# Holding a Greasy Helix with a Charged Rim

How does an antibody grip a helical surface whose middle is greasy and whose edges carry charge? The greasy patch asks for snug, nonpolar side chains, while the charged rim asks for partners of opposite sign. A side chain that suits one zone can be wasted a few ångströms away.

The target is an acyl carrier protein from *Actinocrinis* sp., one of a family that carries growing acyl chains between enzymes. The binder is an antibody Fv, a heavy-chain and a light-chain variable domain. Nothing here was measured in a laboratory: the structures are computed, and each effect was judged by how a structure prediction model scored the interface.

Target sequence: MNARMLTLAPEQREAALREWLVHRLARYLGRLDIDPLVPLAEYGIDSLVALNLYGDVEEELGLPVDVTVVLDYPTVAALAEHLSQQADDSRAQSGTIAPGGTPPRDGRNSERSRP

Starting design: VH: EVQLVQSGAEVKKPGESLKISCKGSGYRFNKYLLGWVRQMPGKGLEWMGIIAPAFGDARYSPSFQGQVTISADKSISTAYLQWSSLKASDTAMYYCARVHRPSQAFDFWGQGTLVTVSS VL: DIVMTQSPDSLAVSLGERATINCKSSQSLVDSENQENNLAWYQQKPGQPPKLLIYWASTRASGVPDRFSGSGSGTDFTLTISSLQAEDVAVYYCQQQLLFSYTFGQGTKVEIK

Structure prediction before any mutation:
């Protein structure tokens, strides 16, 4: 499972994510020449590729992704940077690096849990 | 449990339209490609096309391009196969199947819909 | 387009004996990045939908008995049933999955001799 790359230091994690993404896209696009800085639209990415790529990201890396991510991050490099940051944000929101739930937000639980 | 449940058998005449359905449950329908497969009586399996339900975009086998329409309604986890004008040669069993990731093999299949087109 | 050719078209095998089915593709099915063979095998019993047996040429799907095994690479692939059981009477199909294309072989009917 590729989740170990998410525990790397941020710069190493981003580089590992770029390689993982290039490998996966090469399979789906049938190309060996994916440049992380070239817009994916130039490689002919379509909804079939996008659905499978984002499914793989969520299932193999444990990072939930919205189908709109392609629209916001048009290159492998930009997507890898985003996923690397998303991994940090997920850990920062987990009290024990993975607590059993989100903190209460309603008035009853929030007010009672404030010391 | 993963299930694909298809609409019931159809008896039609040449020239009529038809839309058959495949409803998925027990998995995140919009996260997987879904394929359609034809099996003519006494013949083998032929893939017809696939669809990305989250996007509504389909890709067709060259033999079926322009012959059928594949679509989906992602809000009810349902895919469709549609003919605008049936021919007798459309008489067949039609299967839907989920596309496994990342192998792309068809790992779960519907029960099939028998379509009979005759005068 | 990739053409998938199975041999033989039909096969009669005694209970408990080995059955061997061959599948040949017109192009290599090896994924150049991951070295995986984009080849699956399916079983279709009379009156039933197909069932996935093998993917990536040799990986057994969940719940498939270990008497079913797949082998081969590139363009030449084999499905082996090591000891044929009565419930294995079916038509067997190979299928390629390269680049969102999903071509089936013509099928091999397996019967008890």
């Amino acid at each position: 499972m590729n989740a170990r790359m998410l525990t790397l230091a941020p710069e190493q994690r981003e580089a590992a994510l770029r390689e993982w993404l290039v490998h996966r896209l090469a399979r789906y696009l049938g190309r060996l020449d994916i440049d992380p800085l070239v817009p994916l639209a130039e490689y002919g990415i379509d909804s079939l590729v996008a659905l499978n790529l984002y499914g793989d990201v969520e299932e193999e890396l444990g990072l939930p992704v919205d189908v709109t991510v392609v629209l916001d991050y048009p290159t492998v490099a930009a997507l890898a940077e985003h996923l690397s940051q998303q991994a940090d944000d997920s850990r920062a929101q987990s009290g024990t690096i993975a607590p059993g739930g989100t903190p209460p937000r309603d008035g009853r639980n929030s007010e009672r849990s404030r010391p | 449990e993963v299930q694909l449940v298809q609409s019931g058998a159809e008896v039609k005449k040449p020239g009529e339209s038809l839309k058959i359905s495949c409803k998925g449950s027990g998995y995140r329908f919009n996260k997987y490609l879904l394929g359609w497969v034809r099996q003519m009586p006494g013949k083998g399996l032929e893939w017809m096309g696939i669809i990305a339900p989250a996007f509504g975009d389909a890709r067709y086998s060259p033999s079926f391009q322009g012959q059928v329409t594949i679509s989906a309604d992602k809000s009810i986890s349902t895919a469709y196969l549609q003919w605008s004008s049936l021919k007798a040669s459309d008489t067949a069993m039609y299967y839907c199947a989920r596309v496994h990731r990342p192998s792309q093999a068809f790992d779960f299949w519907g029960q099939g819909t028998l379509v009979t087109v005759s005068s | 387009d990739i053409v998938m050719t199975q041999s033989p078209d039909s096969l009669a095998v005694s209970l408990g004996e080995r059955a061997t089915i061959n599948c040949k593709s017109s192009q290599s099915l090896v994924d150049s990045e991951n070295q995986e063979n984009n080849l699956a095998w399916y079983q279709q019993k009379p009156g039933q939908p197909p069932k996935l047996l093998i993917y990536w040429a040799s990986t057994r799907a969940s719940g498939v008995p270990d008497r079913f095994s797949g082998s081969g690479s590139g363009t030449d692939f084999t499905l082996t049933i090591s000891s044929l059981q009565a419930e294995d009477v079916a038509v067997y199909y190979c299928q390629q999955q390269l680049l969102f294309s999903y071509t089936f072989g013509q099928g091999t009917k397996v019967e008890i001799k």

Residues are numbered sequentially along each chain, not by an antibody scheme. In the starting model, heavy-chain L33 and F55 covered the target's L48 and L51, heavy-chain R59 and R101 paired with target acids, and light-chain F100 lay against Y28, L48 and V49. Each step below altered the working design, the best found so far.

## 1. Heavy-chain positions 31, 57 and 59

The variant with heavy-chain K to Q at position 31, D to N at position 57 and R to M at position 59 showed much reduced predicted binding to the target. In the working design, K31 paired with target E58, D57 hydrogen-bonded to S47, and R59 paired with D46 while packing on L48. The new model had no trustworthy pose, so its contacts could not be read. Losing the positive charge of R59 opposite acidic D46 may have contributed, but the three swaps cannot be separated. The working design stayed as it was.

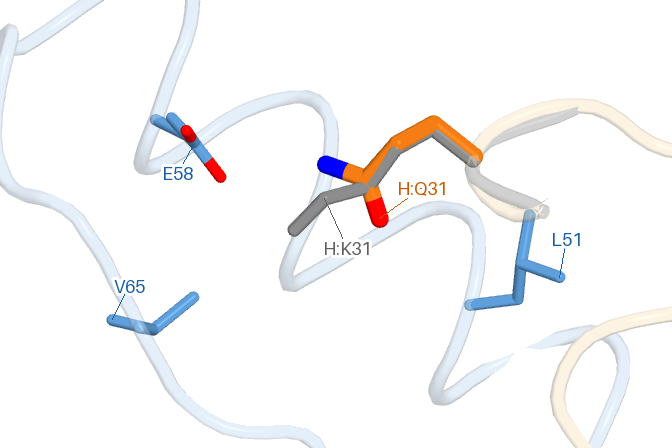
Heavy-chain K to Q at position 31, laid onto the earlier pose near target L51, E58 and V65 (old side chain gray, new one orange, target blue). Throughout, dashed lines are the polar contacts of just the one model drawn; the text counts only contacts that most of the models share.

## 2. Heavy-chain positions 30 and 55

Together, heavy-chain N to L at position 30 and F to I at position 55 appeared to impair predicted binding severely. Position 30 only grazed target L51, before and after. F55 had packed on S47, A50, L51 and V67, whereas I55 kept only S47 and V67. The smaller side chain probably covered too little of the greasy patch. Neither swap was kept.

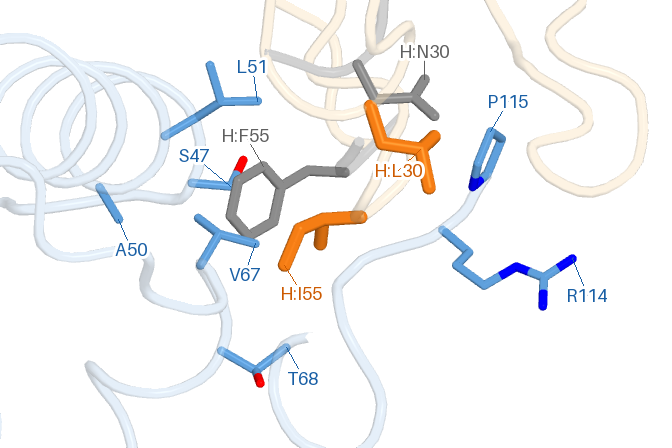
Heavy-chain F to I at position 55 and N to L at position 30, near target S47, A50, L51 and V67.

## 3. Heavy-chain position 31 and light-chain position 100

For heavy-chain K to T at position 31 with light-chain F to W at position 100, the reading was probably no real difference in predicted affinity. T31 gave up the salt bridge to target E58 and packed on G55 instead. W100 kept Y28, L48 and V49 and added N52. Elsewhere, light-chain D31 lost its salt bridge to R27, and light-chain E33 lost its contacts with H23. Gains and losses may simply have offset each other. The working design was unchanged.

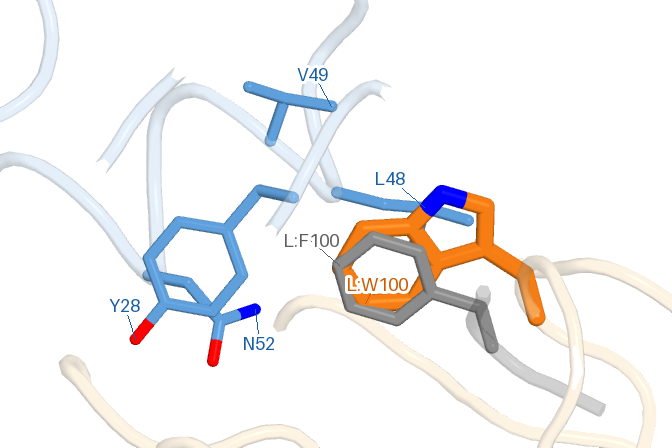
Light-chain F to W at position 100, near target Y28, L48, V49 and N52.

## 4. Heavy-chain positions 32, 33 and 101

Heavy-chain Y to A at position 32, L to H at position 33 and R to P at position 101 together made predicted binding much weaker. H33 still packed on target L48 and L51 and even gained hydrogen bonds, to N52 and to the backbone of L48. A32 lost the hydrogen bond Y32 had made to E59. R101 had paired with D56 and E59, but P101 only brushed N52. Removing that positive charge beside two acids is a likely cause, though not an isolated one. All three swaps were dropped.

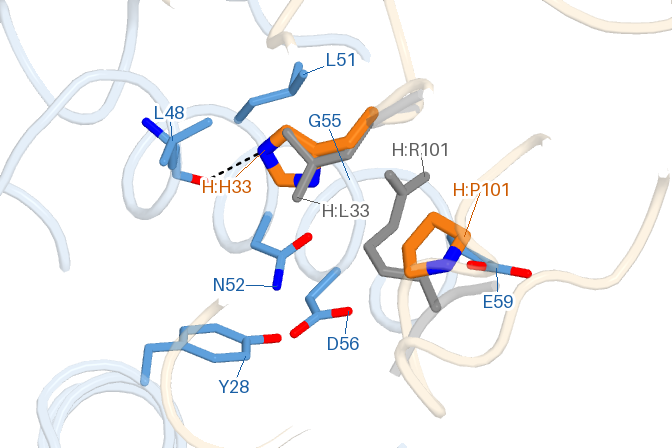
Heavy-chain L to H at position 33 and R to P at position 101, near target L48, L51, N52, D56 and E59.

## 5. Light-chain positions 33 and 100

When light-chain E to Y at position 33 and F to Y at position 100 were introduced into the working design, predicted binding to the target was improved. Y33 gave up E33's contacts with target H23, kept A26 and reached L32. Y100 still packed on L48 and V49, and it gained hydrogen bonds to N52 and to the backbone of Y28. Tyrosine's mix of aromatic ring and polar hydroxyl plausibly suited this spot, although credit cannot be divided between the swaps. Both were carried forward.

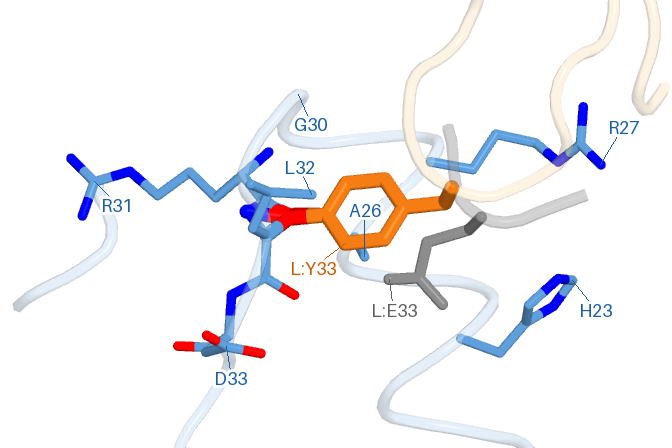
Light-chain E to Y at position 33, near target H23, A26 and L32.

## 6. Heavy-chain position 33 and light-chain position 33

The affinity annotation for heavy-chain L to F at position 33 with light-chain Y to W at position 33 was a large predicted decline from the working design. Heavy-chain L33 had packed on target L48 and L51, and light-chain Y33 on A26 and L32. No reliable pose emerged for the variant, so what replaced those contacts is unknown. Both swaps add bulk, which the site may not have accommodated. The working design kept its leucine and tyrosine.

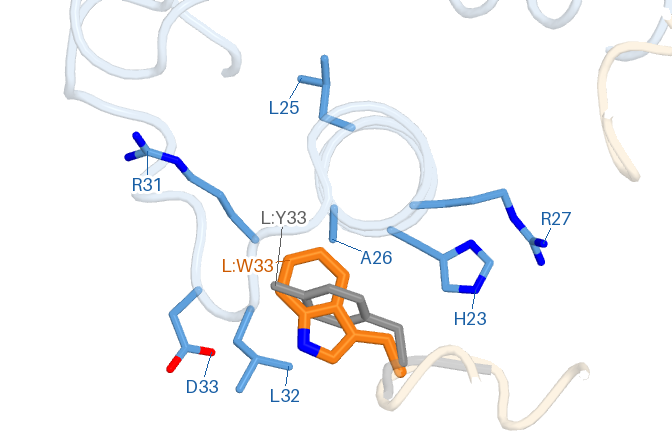
Light-chain Y to W at position 33, laid onto the earlier pose near target H23, A26, R27 and L32.

## 7. Heavy-chain positions 57 and 102

The variant with heavy-chain D to W at position 57 and P to S at position 102 showed much reduced predicted binding to the target. D57 had hydrogen-bonded to and packed on target S47, and P102 had packed on R27. The model again gave no pose firm enough to read. A large aromatic ring is a poor stand-in for a small acid beside a serine, which may explain part of the loss. Neither swap went forward.

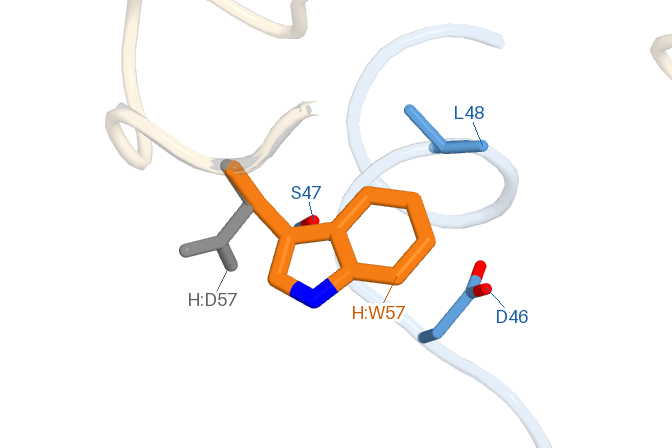
Heavy-chain D to W at position 57, laid onto the earlier pose near target D46, S47 and L48.

## 8. Heavy-chain positions 32 and 33

Heavy-chain Y to S at position 32 and L to Y at position 33 together appeared to impair predicted binding. Y33 kept its packing on target L48 and L51 and added hydrogen bonds to the backbone of L48 and N52. S32, however, only skimmed L51, where Y32 had both packed on and hydrogen-bonded to E59. Heavy-chain P102 also lost R27. The short serine's failure to reach E59 is a reasonable suspect. The working design stood.

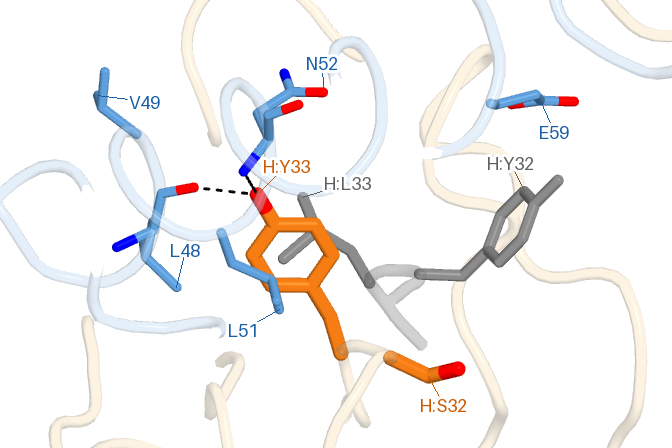
Heavy-chain L to Y at position 33 and Y to S at position 32, near target L48, L51, N52 and E59.

## 9. Heavy-chain positions 33 and 104, light-chain position 100

For heavy-chain L to H at position 33 and Q to E at position 104, with light-chain Y to K at position 100, the reading was a probable loss in predicted affinity. H33 held on to target L48 and L51. E104 exchanged Q104's hydrogen bond to N52 for packing on Y28. K100 kept L48 and the hydrogen bond to N52, but lost V49 and the backbone of Y28. Trading an aromatic ring for a charged chain beside greasy residues may have cost something. None of the three was retained.

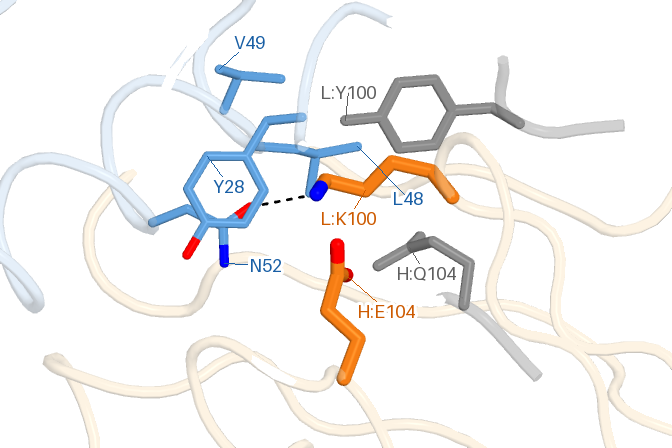
Light-chain Y to K at position 100 and heavy-chain Q to E at position 104, near target Y28, L48, V49 and N52.

## 10. Heavy-chain positions 55 and 57

Heavy-chain F to L at position 55 and D to N at position 57 together made predicted binding much weaker. L55 kept target S47 and V67 but lost A50 and L51, the same pair that isoleucine had lost. N57 preserved both the hydrogen bond to S47 and the packing on it, so the contacts at 57 explain nothing. The smaller side chain at 55 is the more visible change. The working design was left alone.

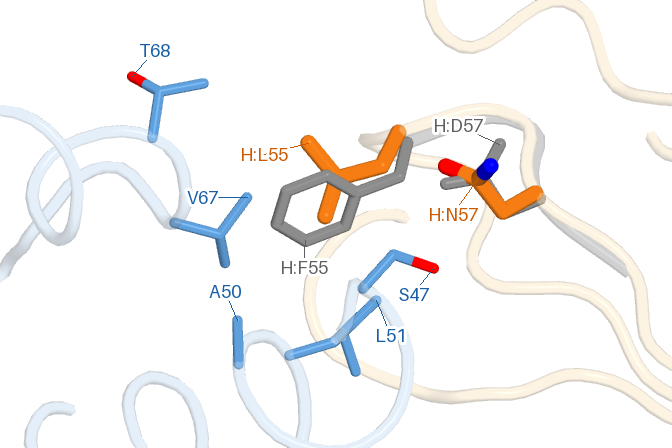
Heavy-chain F to L at position 55 and D to N at position 57, near target S47, A50, L51 and V67.

## 11. Heavy-chain positions 28 and 55, light-chain position 33

When heavy-chain R to Y at position 28 and F to Y at position 55, with light-chain Y to D at position 33, were introduced into the working design, predicted binding to the target was weakened. Y55 kept all four of F55's packing partners and added a hydrogen bond to the backbone of target V67. Heavy-chain Y28, by contrast, had no steady contact where R28 had paired with E58, and light-chain D33 kept L32 but lost A26. The missing charge pair with E58 may have mattered. All three swaps were set aside.

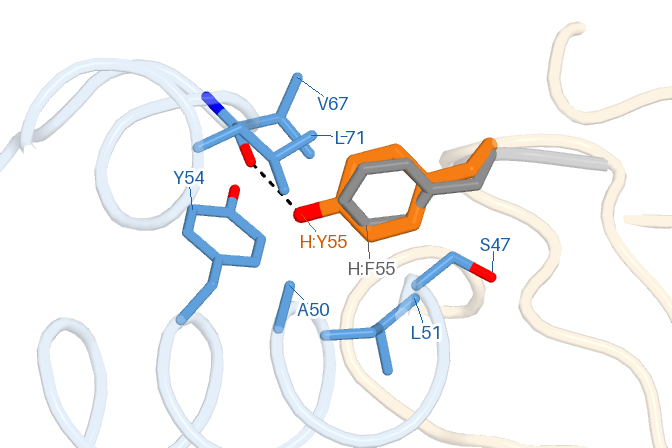
Heavy-chain F to Y at position 55, near target S47, A50, L51 and V67.

## 12. Heavy-chain positions 33 and 59

The affinity annotation for heavy-chain L to F at position 33 with R to E at position 59 was a large predicted decline from the working design. L33 had packed on target L48 and L51, and R59 had paired with D46. The variant's pose was too uncertain to interpret. Glutamate would place a negative charge where arginine had faced an acid, a likely source of repulsion. Neither swap was adopted.

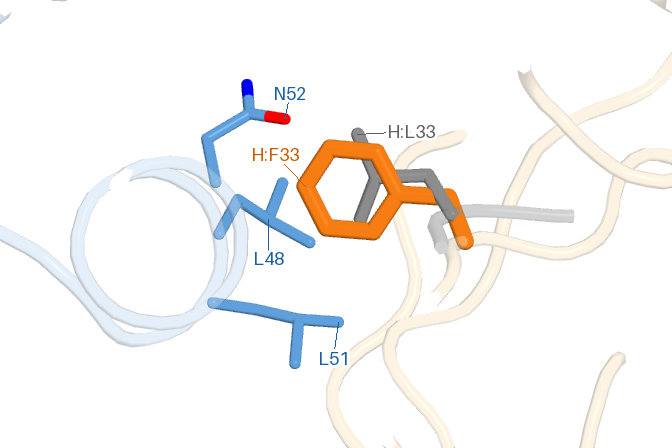
Heavy-chain L to F at position 33, near target L48, L51 and N52.

## 13. Heavy-chain position 102 and light-chain position 100

The variant with heavy-chain P to V at position 102 and light-chain Y to E at position 100 showed much reduced predicted binding to the target. P102 had packed on target R27. Y100 had packed on L48 and V49, with hydrogen bonds to N52 and the backbone of Y28. No dependable pose was available for the replacements. A negative charge in place of an aromatic ring probably sat badly against L48 and V49. The working design was kept.

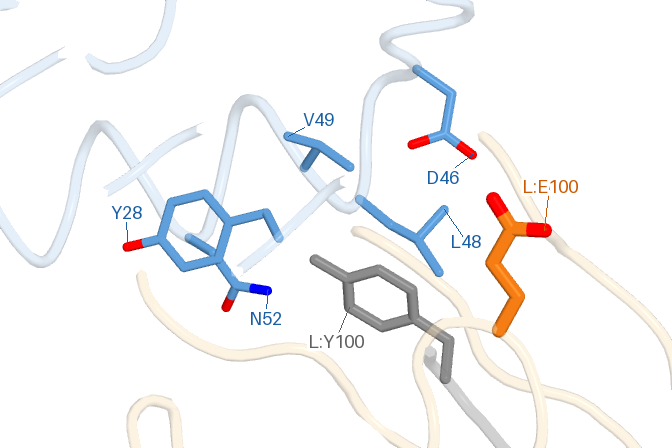
Light-chain Y to E at position 100, near target Y28, L48, V49 and N52.

## 14. Heavy-chain positions 30 and 33

Heavy-chain N to L at position 30 and L to S at position 33 together appeared to impair predicted binding severely. L30 only grazed target L51 and V67. S33 was left with marginal contact to L48 and L51, on which L33 had packed. Heavy-chain Y32 also lost its hydrogen bond to E59. Serine is probably too small and polar to fill leucine's place. Both swaps were discarded.

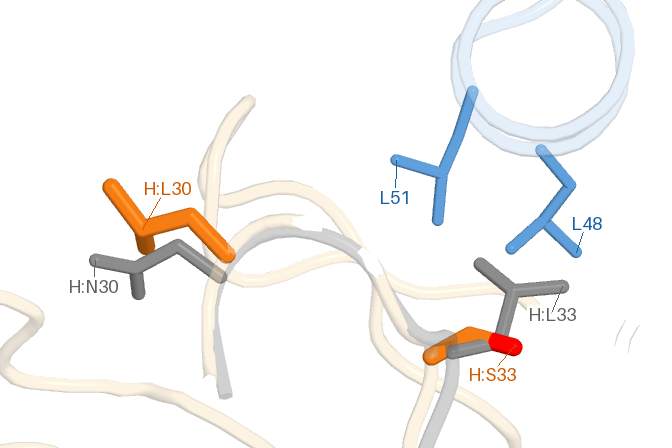
Heavy-chain L to S at position 33 and N to L at position 30, with the old binder laid onto the new pose near target L48 and L51.

## 15. Heavy-chain position 31 and light-chain position 31

For heavy-chain K to L at position 31 with light-chain D to A at position 31, the reading was a probable gain in predicted affinity. Heavy-chain L31 gave up K31's salt bridge to target E58 and its hydrogen bond to the backbone of V65, and packed on G55, E58 and E59. Light-chain A31 touched nothing steadily, but light-chain E36 took over the salt bridge to R27, and light-chain Y33 now packed on that arginine. This new partner for R27 may have softened the loss of D31. Both swaps joined the working design.

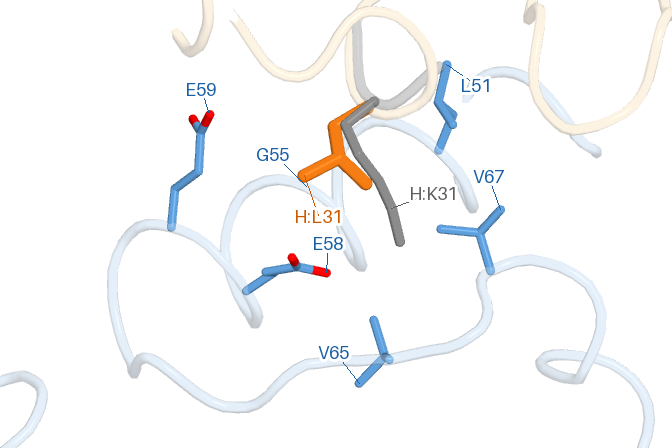
Heavy-chain K to L at position 31, near target G55, E58, E59 and V65.

## 16. Heavy-chain position 102 and light-chain position 61

Heavy-chain P to E at position 102 and light-chain A to E at position 61 together made predicted binding no different. P102 had packed on target R27 and Y28. E102 paired with R24 instead, but sat near the like charges of D56 and E60, and heavy-chain Q104 lost its hydrogen bond to N52. Position 61 had no steady contact either way. Attraction and repulsion around E102 may have roughly cancelled. The working design did not change.

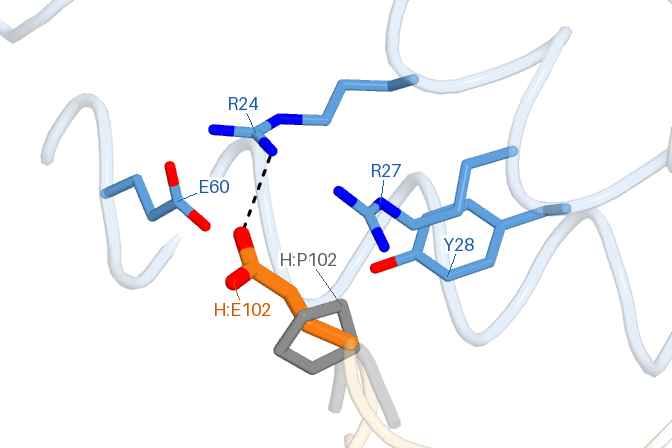
Heavy-chain P to E at position 102, near target R24, R27, Y28 and E60.

## 17. Heavy-chain positions 54, 102 and 103

When heavy-chain A to L at position 54, P to E at position 102 and S to T at position 103 were introduced into the working design, predicted binding to the target was improved. L54 kept target V67 and added Y54. E102 now paired with R27 and R114, and T103 just touched P115. Heavy-chain H100 gained contacts with S113, R114 and P115, while the hydrogen bond from Q104 to N52 and the salt bridge from light-chain E36 to R27 were lost. Glutamate's charge between two arginines is a plausible help, but the three swaps were not separated. All were carried forward.

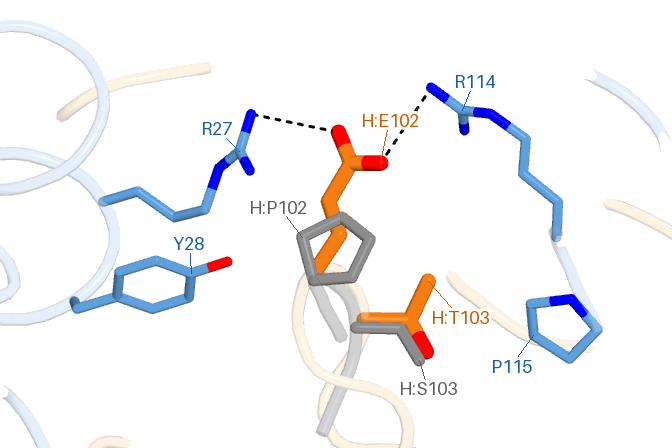
Heavy-chain P to E at position 102 and S to T at position 103, near target R27, R114 and P115.

## The final design

The last working design was the overall best, with predicted binding far better than the start. It carries heavy-chain K31L, A54L, P102E and S103T, and light-chain D31A, E33Y and F100Y.

Final design: VH: EVQLVQSGAEVKKPGESLKISCKGSGYRFNLYLLGWVRQMPGKGLEWMGIIAPLFGDARYSPSFQGQVTISADKSISTAYLQWSSLKASDTAMYYCARVHRETQAFDFWGQGTLVTVSS VL: DIVMTQSPDSLAVSLGERATINCKSSQSLVASYNQENNLAWYQQKPGQPPKLLIYWASTRASGVPDRFSGSGSGTDFTLTISSLQAEDVAVYYCQQQLLYSYTFGQGTKVEIK

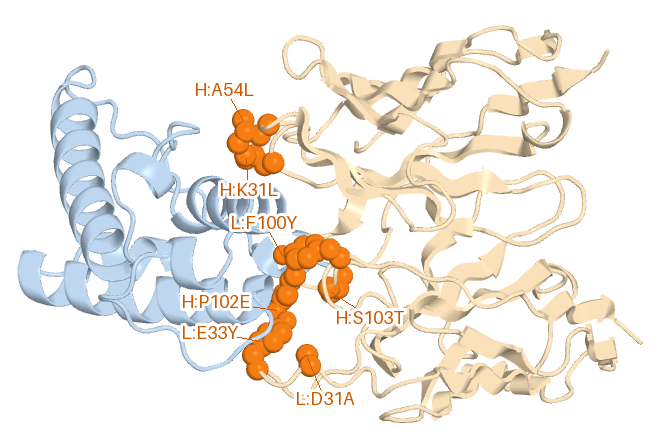
The whole final complex, with the target in pale blue, the binder in pale orange and the side chains that differ from the start as orange spheres.

## What this target wants from a binder

The predictions favor a greasy center. Heavy-chain position 33 favors leucine against target L48 and L51: histidine, phenylalanine, tyrosine and serine all came with losses, though always beside other swaps. Heavy-chain position 55 favors phenylalanine. Isoleucine and leucine gave up A50 and L51, while tyrosine kept the packing but arrived in a losing combination.

Around the rim, the predictions favor keeping heavy-chain R59 opposite D46 and R101 near D56 and E59, and probably R28 near E58 and Y32 at E59. Heavy-chain D57 at S47 also looks worth keeping, since asparagine and tryptophan appeared only in large losses. None of these swaps was tested alone. Not every charge pair is needed, however: leucine replaced heavy-chain K31 in an improved design.

On the light chain, position 100 favors an aromatic residue. Tyrosine came with a gain and tryptophan with no change, while lysine and glutamate came with losses. Position 33 favors tyrosine over the tryptophan and aspartate tried there, again with partners that blur the verdict. At heavy-chain position 102, glutamate's value seems to depend on its surroundings: no change in one combination, a gain in another where it met R27 and R114. What to avoid, then, is shrinking or charging the greasy center, and placing negative charge beside the target's acids.